# Substitutions in a minibinder against CtsR

The target was the transcriptional regulator CtsR from Syntrophomonadaceae.

Target sequence: MKRSLADRIEQYIKVLIERSGNNQIEIQRSELSETFNCVPSQVSYVLGTRFTEKEGYYIESRRGGKGFVRITHFIKAEEQDIDIKELIHNIEKLLVEELLTEKEAELIKHIAVYILKDQDQETKNKLTRNLIEGIEGYCKHNFKKQK

Starting minibinder: SKKKLKKKLEKKLYKLLKEAQKRKKAVKKALKKVKKGGGSDDAVKELVKHNKKMQATKNGIYDVLGEFDLNNLLTKKEARKFRKAAYKRVKPDD

Every structure and outcome here is a computed prediction, not a laboratory measurement.

Candidate 1 was L31K+V44L+D69S. Binder L31, in helix 1, touched target Y12 and R19. In helix 2, V44 touched target R8 and F36, while D69 met target I88 and K109, close to the like-charged E92. The ranking hardly moved, so the start remained the working design. K31 now touched target L16, and L44 target R8 and Y12. S69 traded the salt bridge to target K109 for a hydrogen bond, a cost perhaps offset by less repulsion.

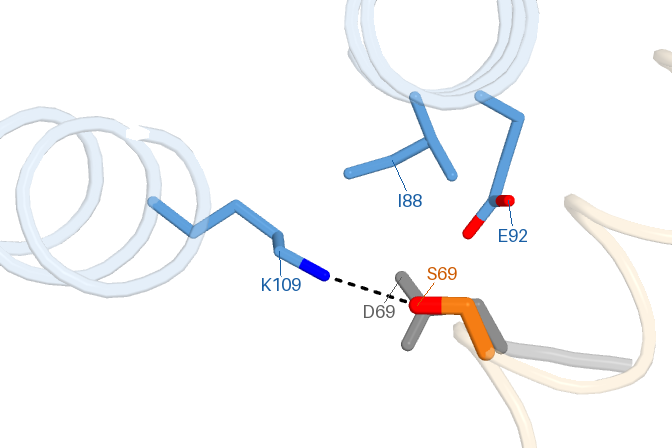
D69S beside target I88, E92 and K109, with the old side chain gray, the new one orange and target residues blue. Only one of the repeated predictions is pictured each time, with dashes for its possible hydrogen bonds; the description keeps to bonds found in a majority of the models.

Candidate 2 was G39F+Q55R+N59T. Binder loop residue G39 hydrogen-bonded through its backbone to target R8 and T35; in helix 2, Q55 touched target E18 and N59 target H89. It ranked worse. R55 formed a salt bridge with E18 and T59 kept its contact, but F39 lost the T35 bond. The loop may have needed glycine's flexibility.

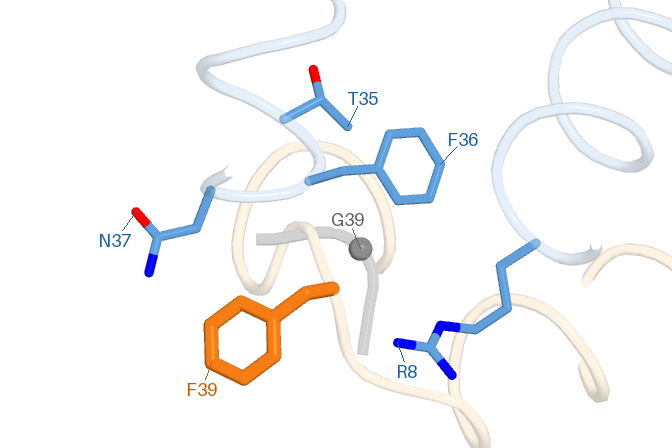
G39F near target R8, T35, F36 and N37.

Candidate 3 was E10V+Y87H. Binder E10, in helix 1, had no stable contact, while Y87, in helix 3, lay against target V96, E97 and E98. The calculation favored the pair, which became the working design. V10 made no lasting contact, and H87 left E97 but hydrogen-bonded to the V96 backbone. That bond is a plausible cause, though neither substitution was tested alone.

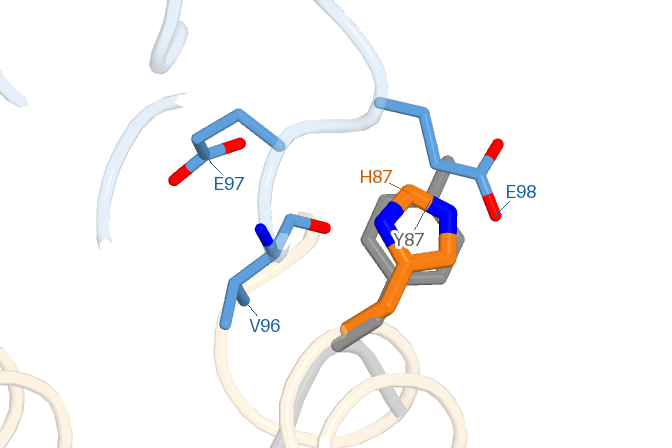
Y87H beside target V96, E97 and E98.

Candidate 4 was V44S+V90D. Binder V44 rested on target R8 and F36, and V90, in helix 3, grazed target V96 and E97. The predicted loss was large. No reliable placement of the binder emerged, leaving no contacts to interpret. Repulsion between D90 and target E97 is one possibility.

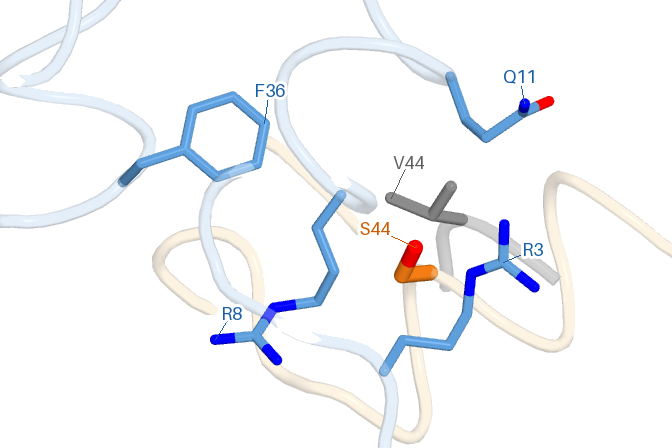
V44S with target R3, R8, Q11 and F36.

Candidate 5 was K58H+R80K. Binder K58, in helix 2, brushed target E18, R19 and E97; R80, in helix 3, formed a salt bridge with target E102. It underperformed in silico. H58 had no stable partner, K80 scarcely reached E102, and binder Y62 lost its hydrogen bond to target E97. Arginine's longer reach may suit E102 better.

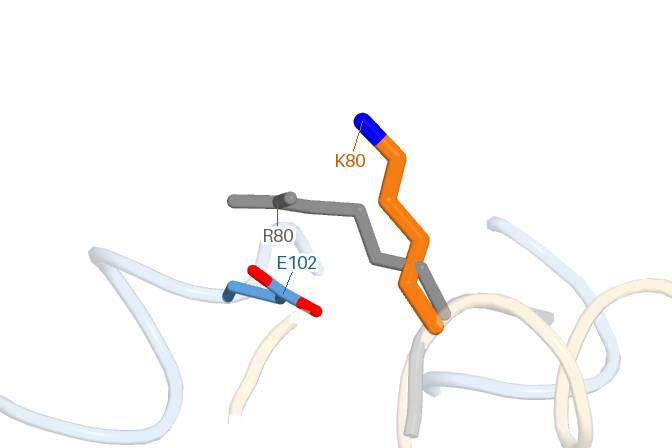
R80K beside target E102.

Candidate 6 was V34H+G66N+D69W. Binder V34, in helix 1, touched target Y12; G66, in helix 2, skimmed target I88 and E92; and D69 paired with target K109. The calculation disfavored it. H34 added target F36, N66 bonded to the target K85 backbone, and W69 lay on I88 and K109. Binder L70 lost I88, suggesting crowding by its enlarged neighbors.

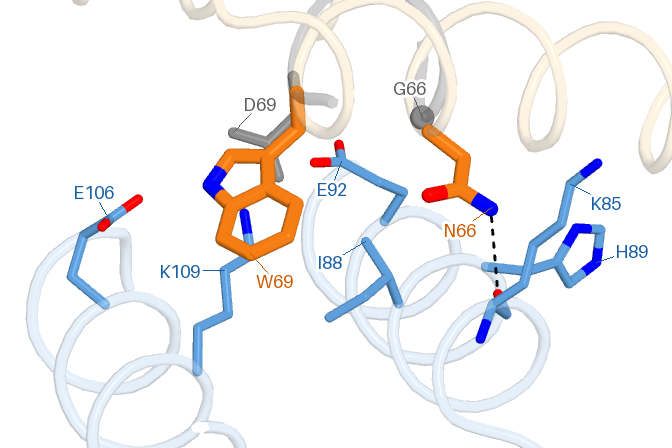
G66N+D69W near target K85, I88, E92 and K109.

Candidate 7 was V44E+N59I. Binder V44 contacted target R8 and F36, and N59 target H89. The result was essentially level. E44 formed salt bridges with target R3 and R8, but I59 lost its contact and binder D41 lost its bond to the R3 backbone. Gains and losses may have cancelled.

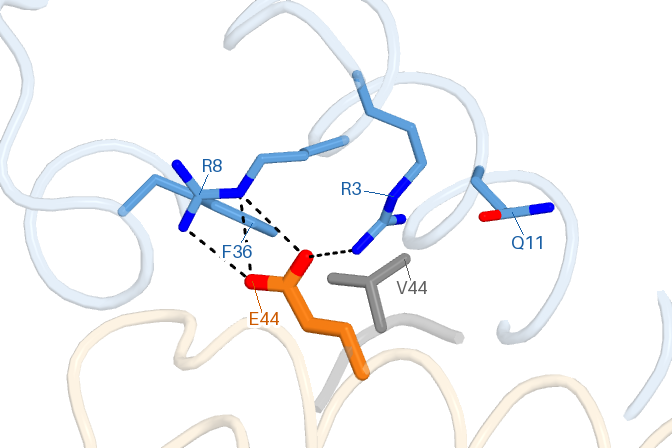
V44E among target R3, R8, Q11 and F36.

Candidate 8 was K35I+D63L+P92W. Binder K35, in helix 1, grazed target Y12, E31 and T35; D63, in helix 2, hydrogen-bonded to target H89; and P92, in the tail, touched target R19. It ranked about the same. I35 remained peripheral, L63 leaned on H89, and W92 bonded to the R19 backbone, perhaps compensating as binder N59 and Y62 left H89.

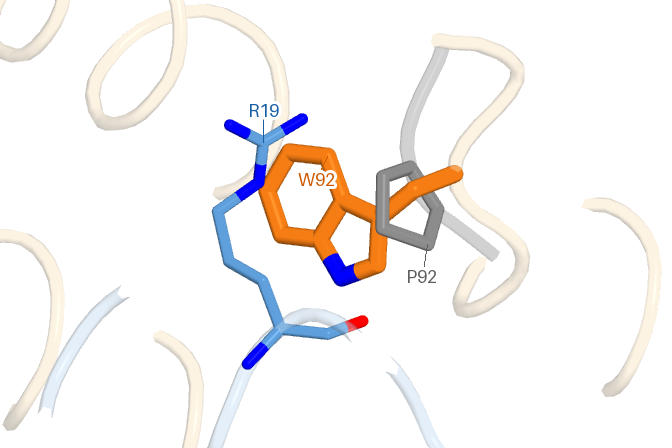
P92W beside target R19.

Candidate 9 was P92V+D94L, both in the binder's tail. P92 touched target R19, while D94 had no persistent contact in the working design. The calculation showed no preference. V92 kept R19 and L94 found no partner, so the added hydrophobic surface apparently went unused.

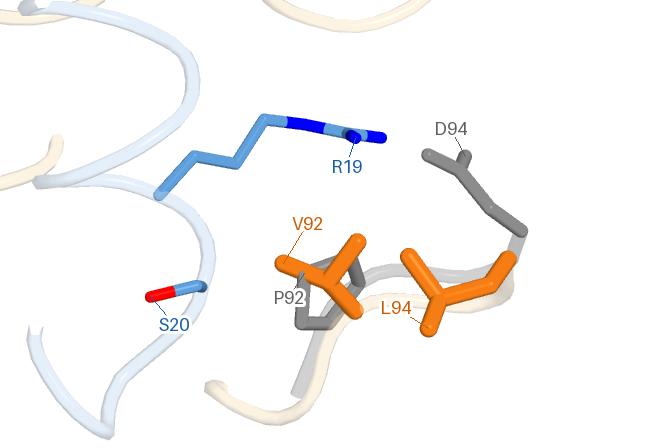
P92V+D94L near target R19 and S20.

Candidate 10 was D41Q+V44E+V90N. Binder D41, in helix 2, touched target K2 and paired with R3; V44 met target R8 and F36; and V90 brushed target V96 and E97. The ranking held steady. Q41 moved to R8 and N90 stayed marginal. A salt bridge from E44 to R8 may have replaced the one lost at R3.

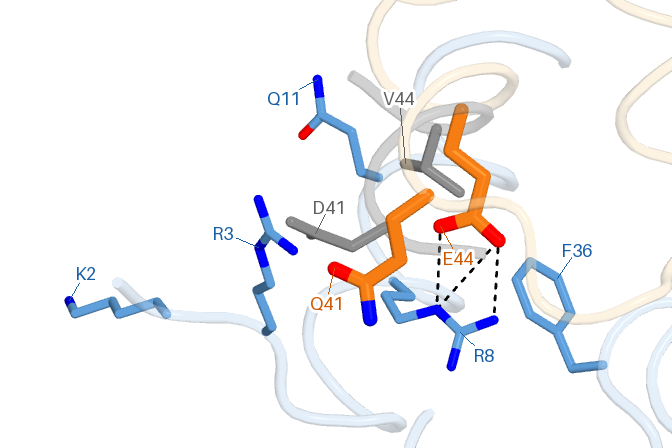
D41Q+V44E near target K2, R3, R8 and F36.

Candidate 11 was K45Q+K58H+R83M. In binder helix 2, K45 grazed target M1 and R3, and K58 target E18, R19 and E97. R83, in helix 3, bridged target E92 and E102 and touched L95 and V96. Neither gain nor loss was predicted. M83 kept only L95 and H58 had no partner, but Q45 hydrogen-bonded to target R3 and Q11, possibly compensating. Tolerance of K58H here cast suspicion on R80K in candidate 5.

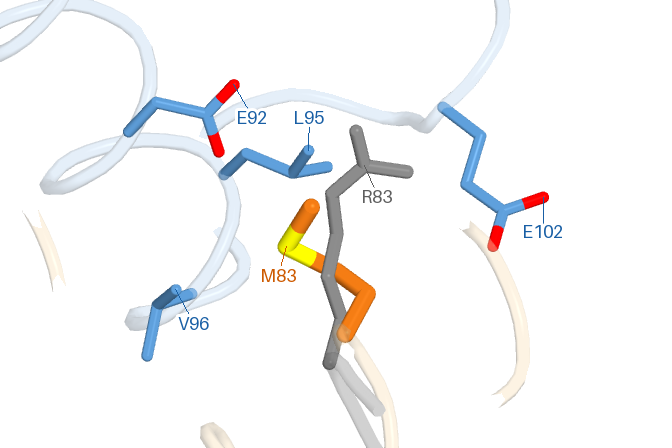
R83M beside target E92, L95, V96 and E102.

Candidate 12 was G39F+N51I+H87Q. Binder G39 bonded to target R8 and T35; N51, in helix 2, touched target V15 and bonded to E18; and H87 held the target V96 backbone. It ranked far worse. The binder adopted a different pose, in which Q87 kept the backbone bond but F39 and I51 had no stable contacts. Losing those polar anchors may have mattered.

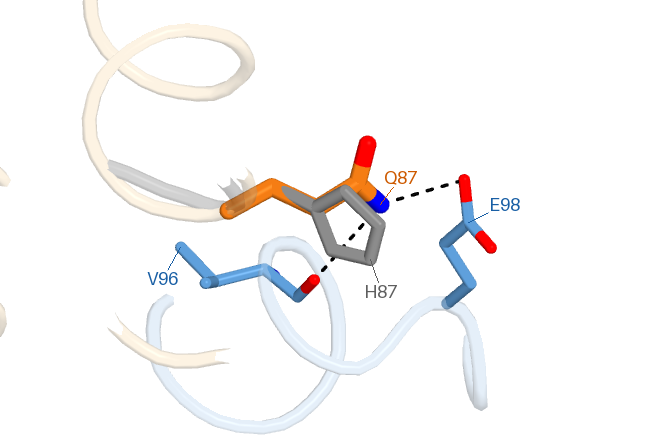
H87Q near target V96 and E98, with the old binder laid onto the new pose.

Candidate 13 was L47K+N59S+D69Y, all in binder helix 2. L47 touched target Y12 and V15, N59 touched target H89, and D69 met target I88 and K109 near E92. It outperformed the working design in silico and replaced it. The pose shifted: K47 had no lasting contact, S59 only brushed H89, and binder L31 and V34 left Y12. Y69 lay against I88 and K109. Removing an acid near E92 may have helped, but cannot be the whole explanation, since candidates 1 and 6 also removed it.

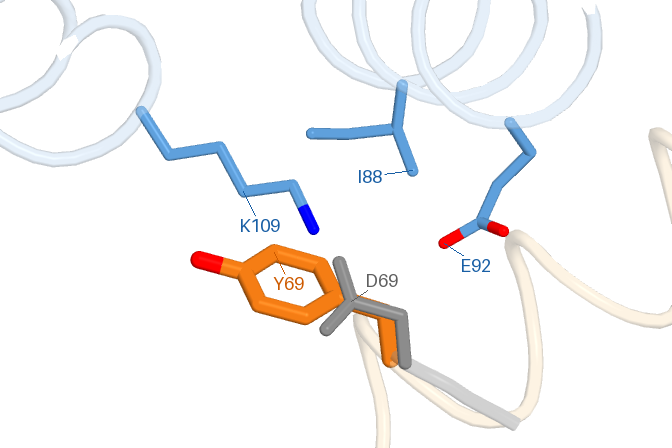
D69Y beside target I88, E92 and K109.

Candidate 14 was L65I+R80K+H87R. Binder L65, in helix 2, touched target E92, R80 paired with target E102, and H87 met target V96 and E98. This was a predicted loss. I65 kept its contact, and R87 kept the backbone bond while adding a salt bridge to E98. K80 again failed to bridge to E102, the likeliest cost.

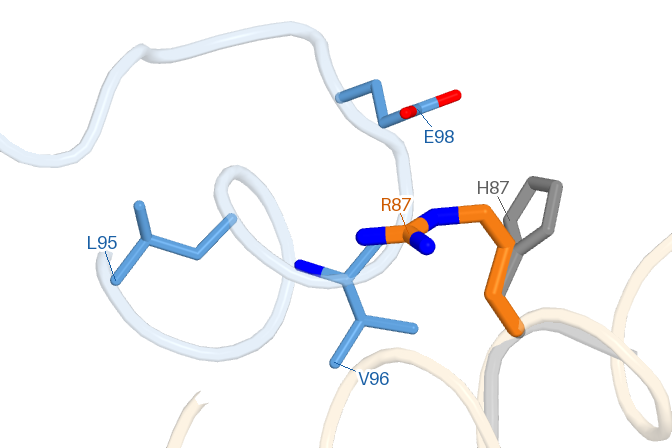
H87R near target L95, V96 and E98, with the old binder laid onto the new pose.

Candidate 15 was L5H+H50L+D93N, in binder helix 1, helix 2 and the tail. None of the old residues steadily touched the target. It ranked better and became the working design. The new residues made no stable contacts either, but binder K2 gained a salt bridge to target E60, and binder N72 a hydrogen bond to the target H73 backbone. The effect was presumably indirect; the contacts do not show how it arose.

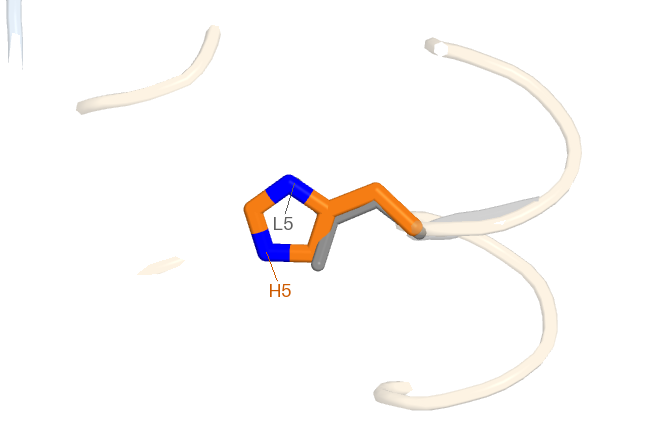
L5H, with the old binder laid onto the new pose and no target residue close enough to draw.

Candidate 16 was K2E+D63E+L70F. Binder K2, in helix 1, touched target Y58 and paired with E60, and D63 bonded to target H89. L70, in helix 2, touched target Q80 and K85 and shared a backbone bond with I75. The calculation strongly disfavored it. E2 faced the like-charged E60, E63 hardly reached H89, and binder N72 lost its bond to target H73, although F70 gained packing against target I84 and I88. Repulsion and lost hydrogen bonds probably outweighed that packing.

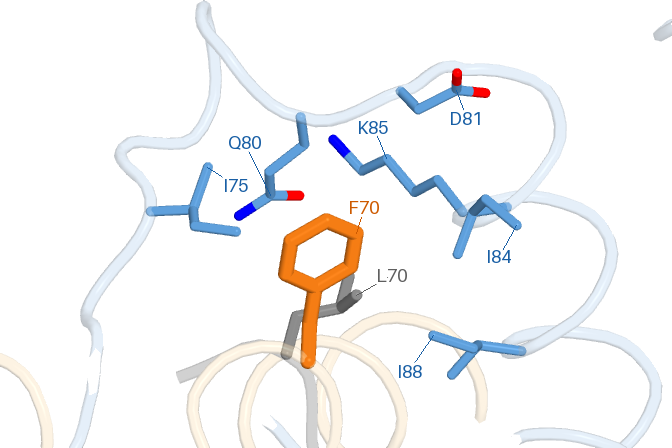
L70F among target I75, Q80, I84, K85 and I88.

Candidate 17 was Y62F+Y69F+H87N. Binder Y62, in helix 2, lay on target H89, K93 and V96; Y69 on target I88 and K109; and H87 on target V96 and E98. The outcome was a near tie. Both phenylalanines kept the packing, F69 also reached target A105 and E106, and N87 preserved the V96 backbone bond. The tyrosine hydroxyls therefore seemed dispensable.

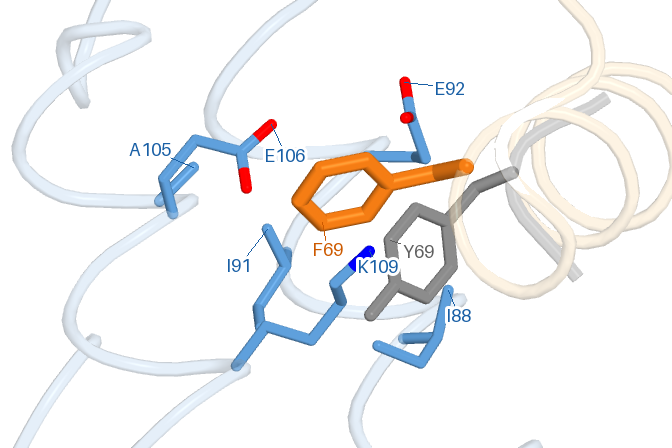
Y69F near target I88, A105, E106 and K109.

Candidate 18 was K2Y+S59H+Y69N. Binder K2 met target Y58 and E60, S59 grazed target H89, and Y69 touched target I88 and K109. The ranking was practically unchanged. Y2 lay against target Y58 and F74, H59 rested on H89, and N69 kept I88 while hydrogen-bonding to target E92 and K109. These contacts may have made up for the lost salt bridge and ring.

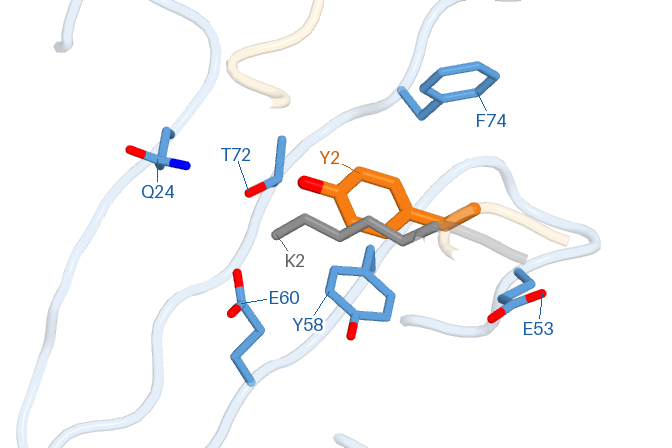
K2Y near target Y58, E60 and F74.

The best design was candidate 15, carrying E10V+Y87H, L47K+N59S+D69Y and L5H+H50L+D93N. It ranked far better than the start, and its interface was predicted with confidence.

Final minibinder: SKKKHKKKLVKKLYKLLKEAQKRKKAVKKALKKVKKGGGSDDAVKEKVKLNKKMQATKSGIYDVLGEFYLNNLLTKKEARKFRKAAHKRVKPND

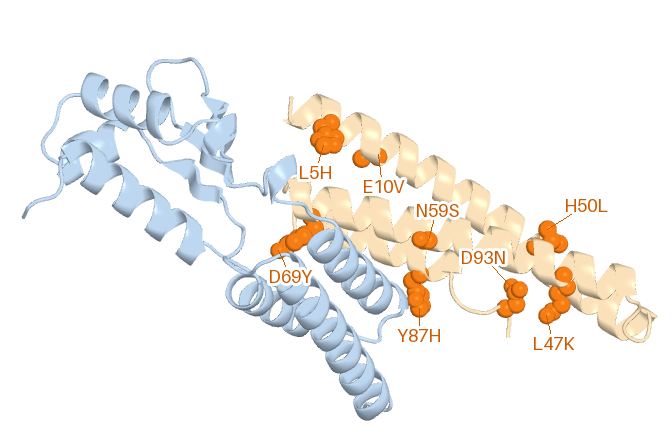
The final complex, with the target pale blue, the binder pale orange and side chains that differ from the start as orange spheres.

The predictions favor a binder whose helices 2 and 3 cover the target's helical surface from K85 to K109. Binder Y62, L65, Y69, L70 and A86 supply the packing, and D63 hydrogen-bonds to target H89. Either tyrosine or phenylalanine fits binder position 62, and position 69 accepts those or asparagine. Basic binder residues K76, R80 and R83 meet the target acids E106, E102 and E92, with the best evidence for arginine at 80. Histidine or asparagine at binder 87 bonds to the target V96 backbone. At the edge, binder K2 meets target Y58 and E60, though tyrosine was tolerated, and binder L70 and N72 bond to the target backbone at I75 and H73.

The predictions argue against lysine at binder 80 and, more tentatively, against acids facing target E60 or E97, phenylalanine at binder 39, and crowding around binder 66, 69 and 70. All of these are inferences from grouped substitutions. Extra contacts often brought no predicted gain when existing hydrogen bonds or salt bridges were lost in exchange.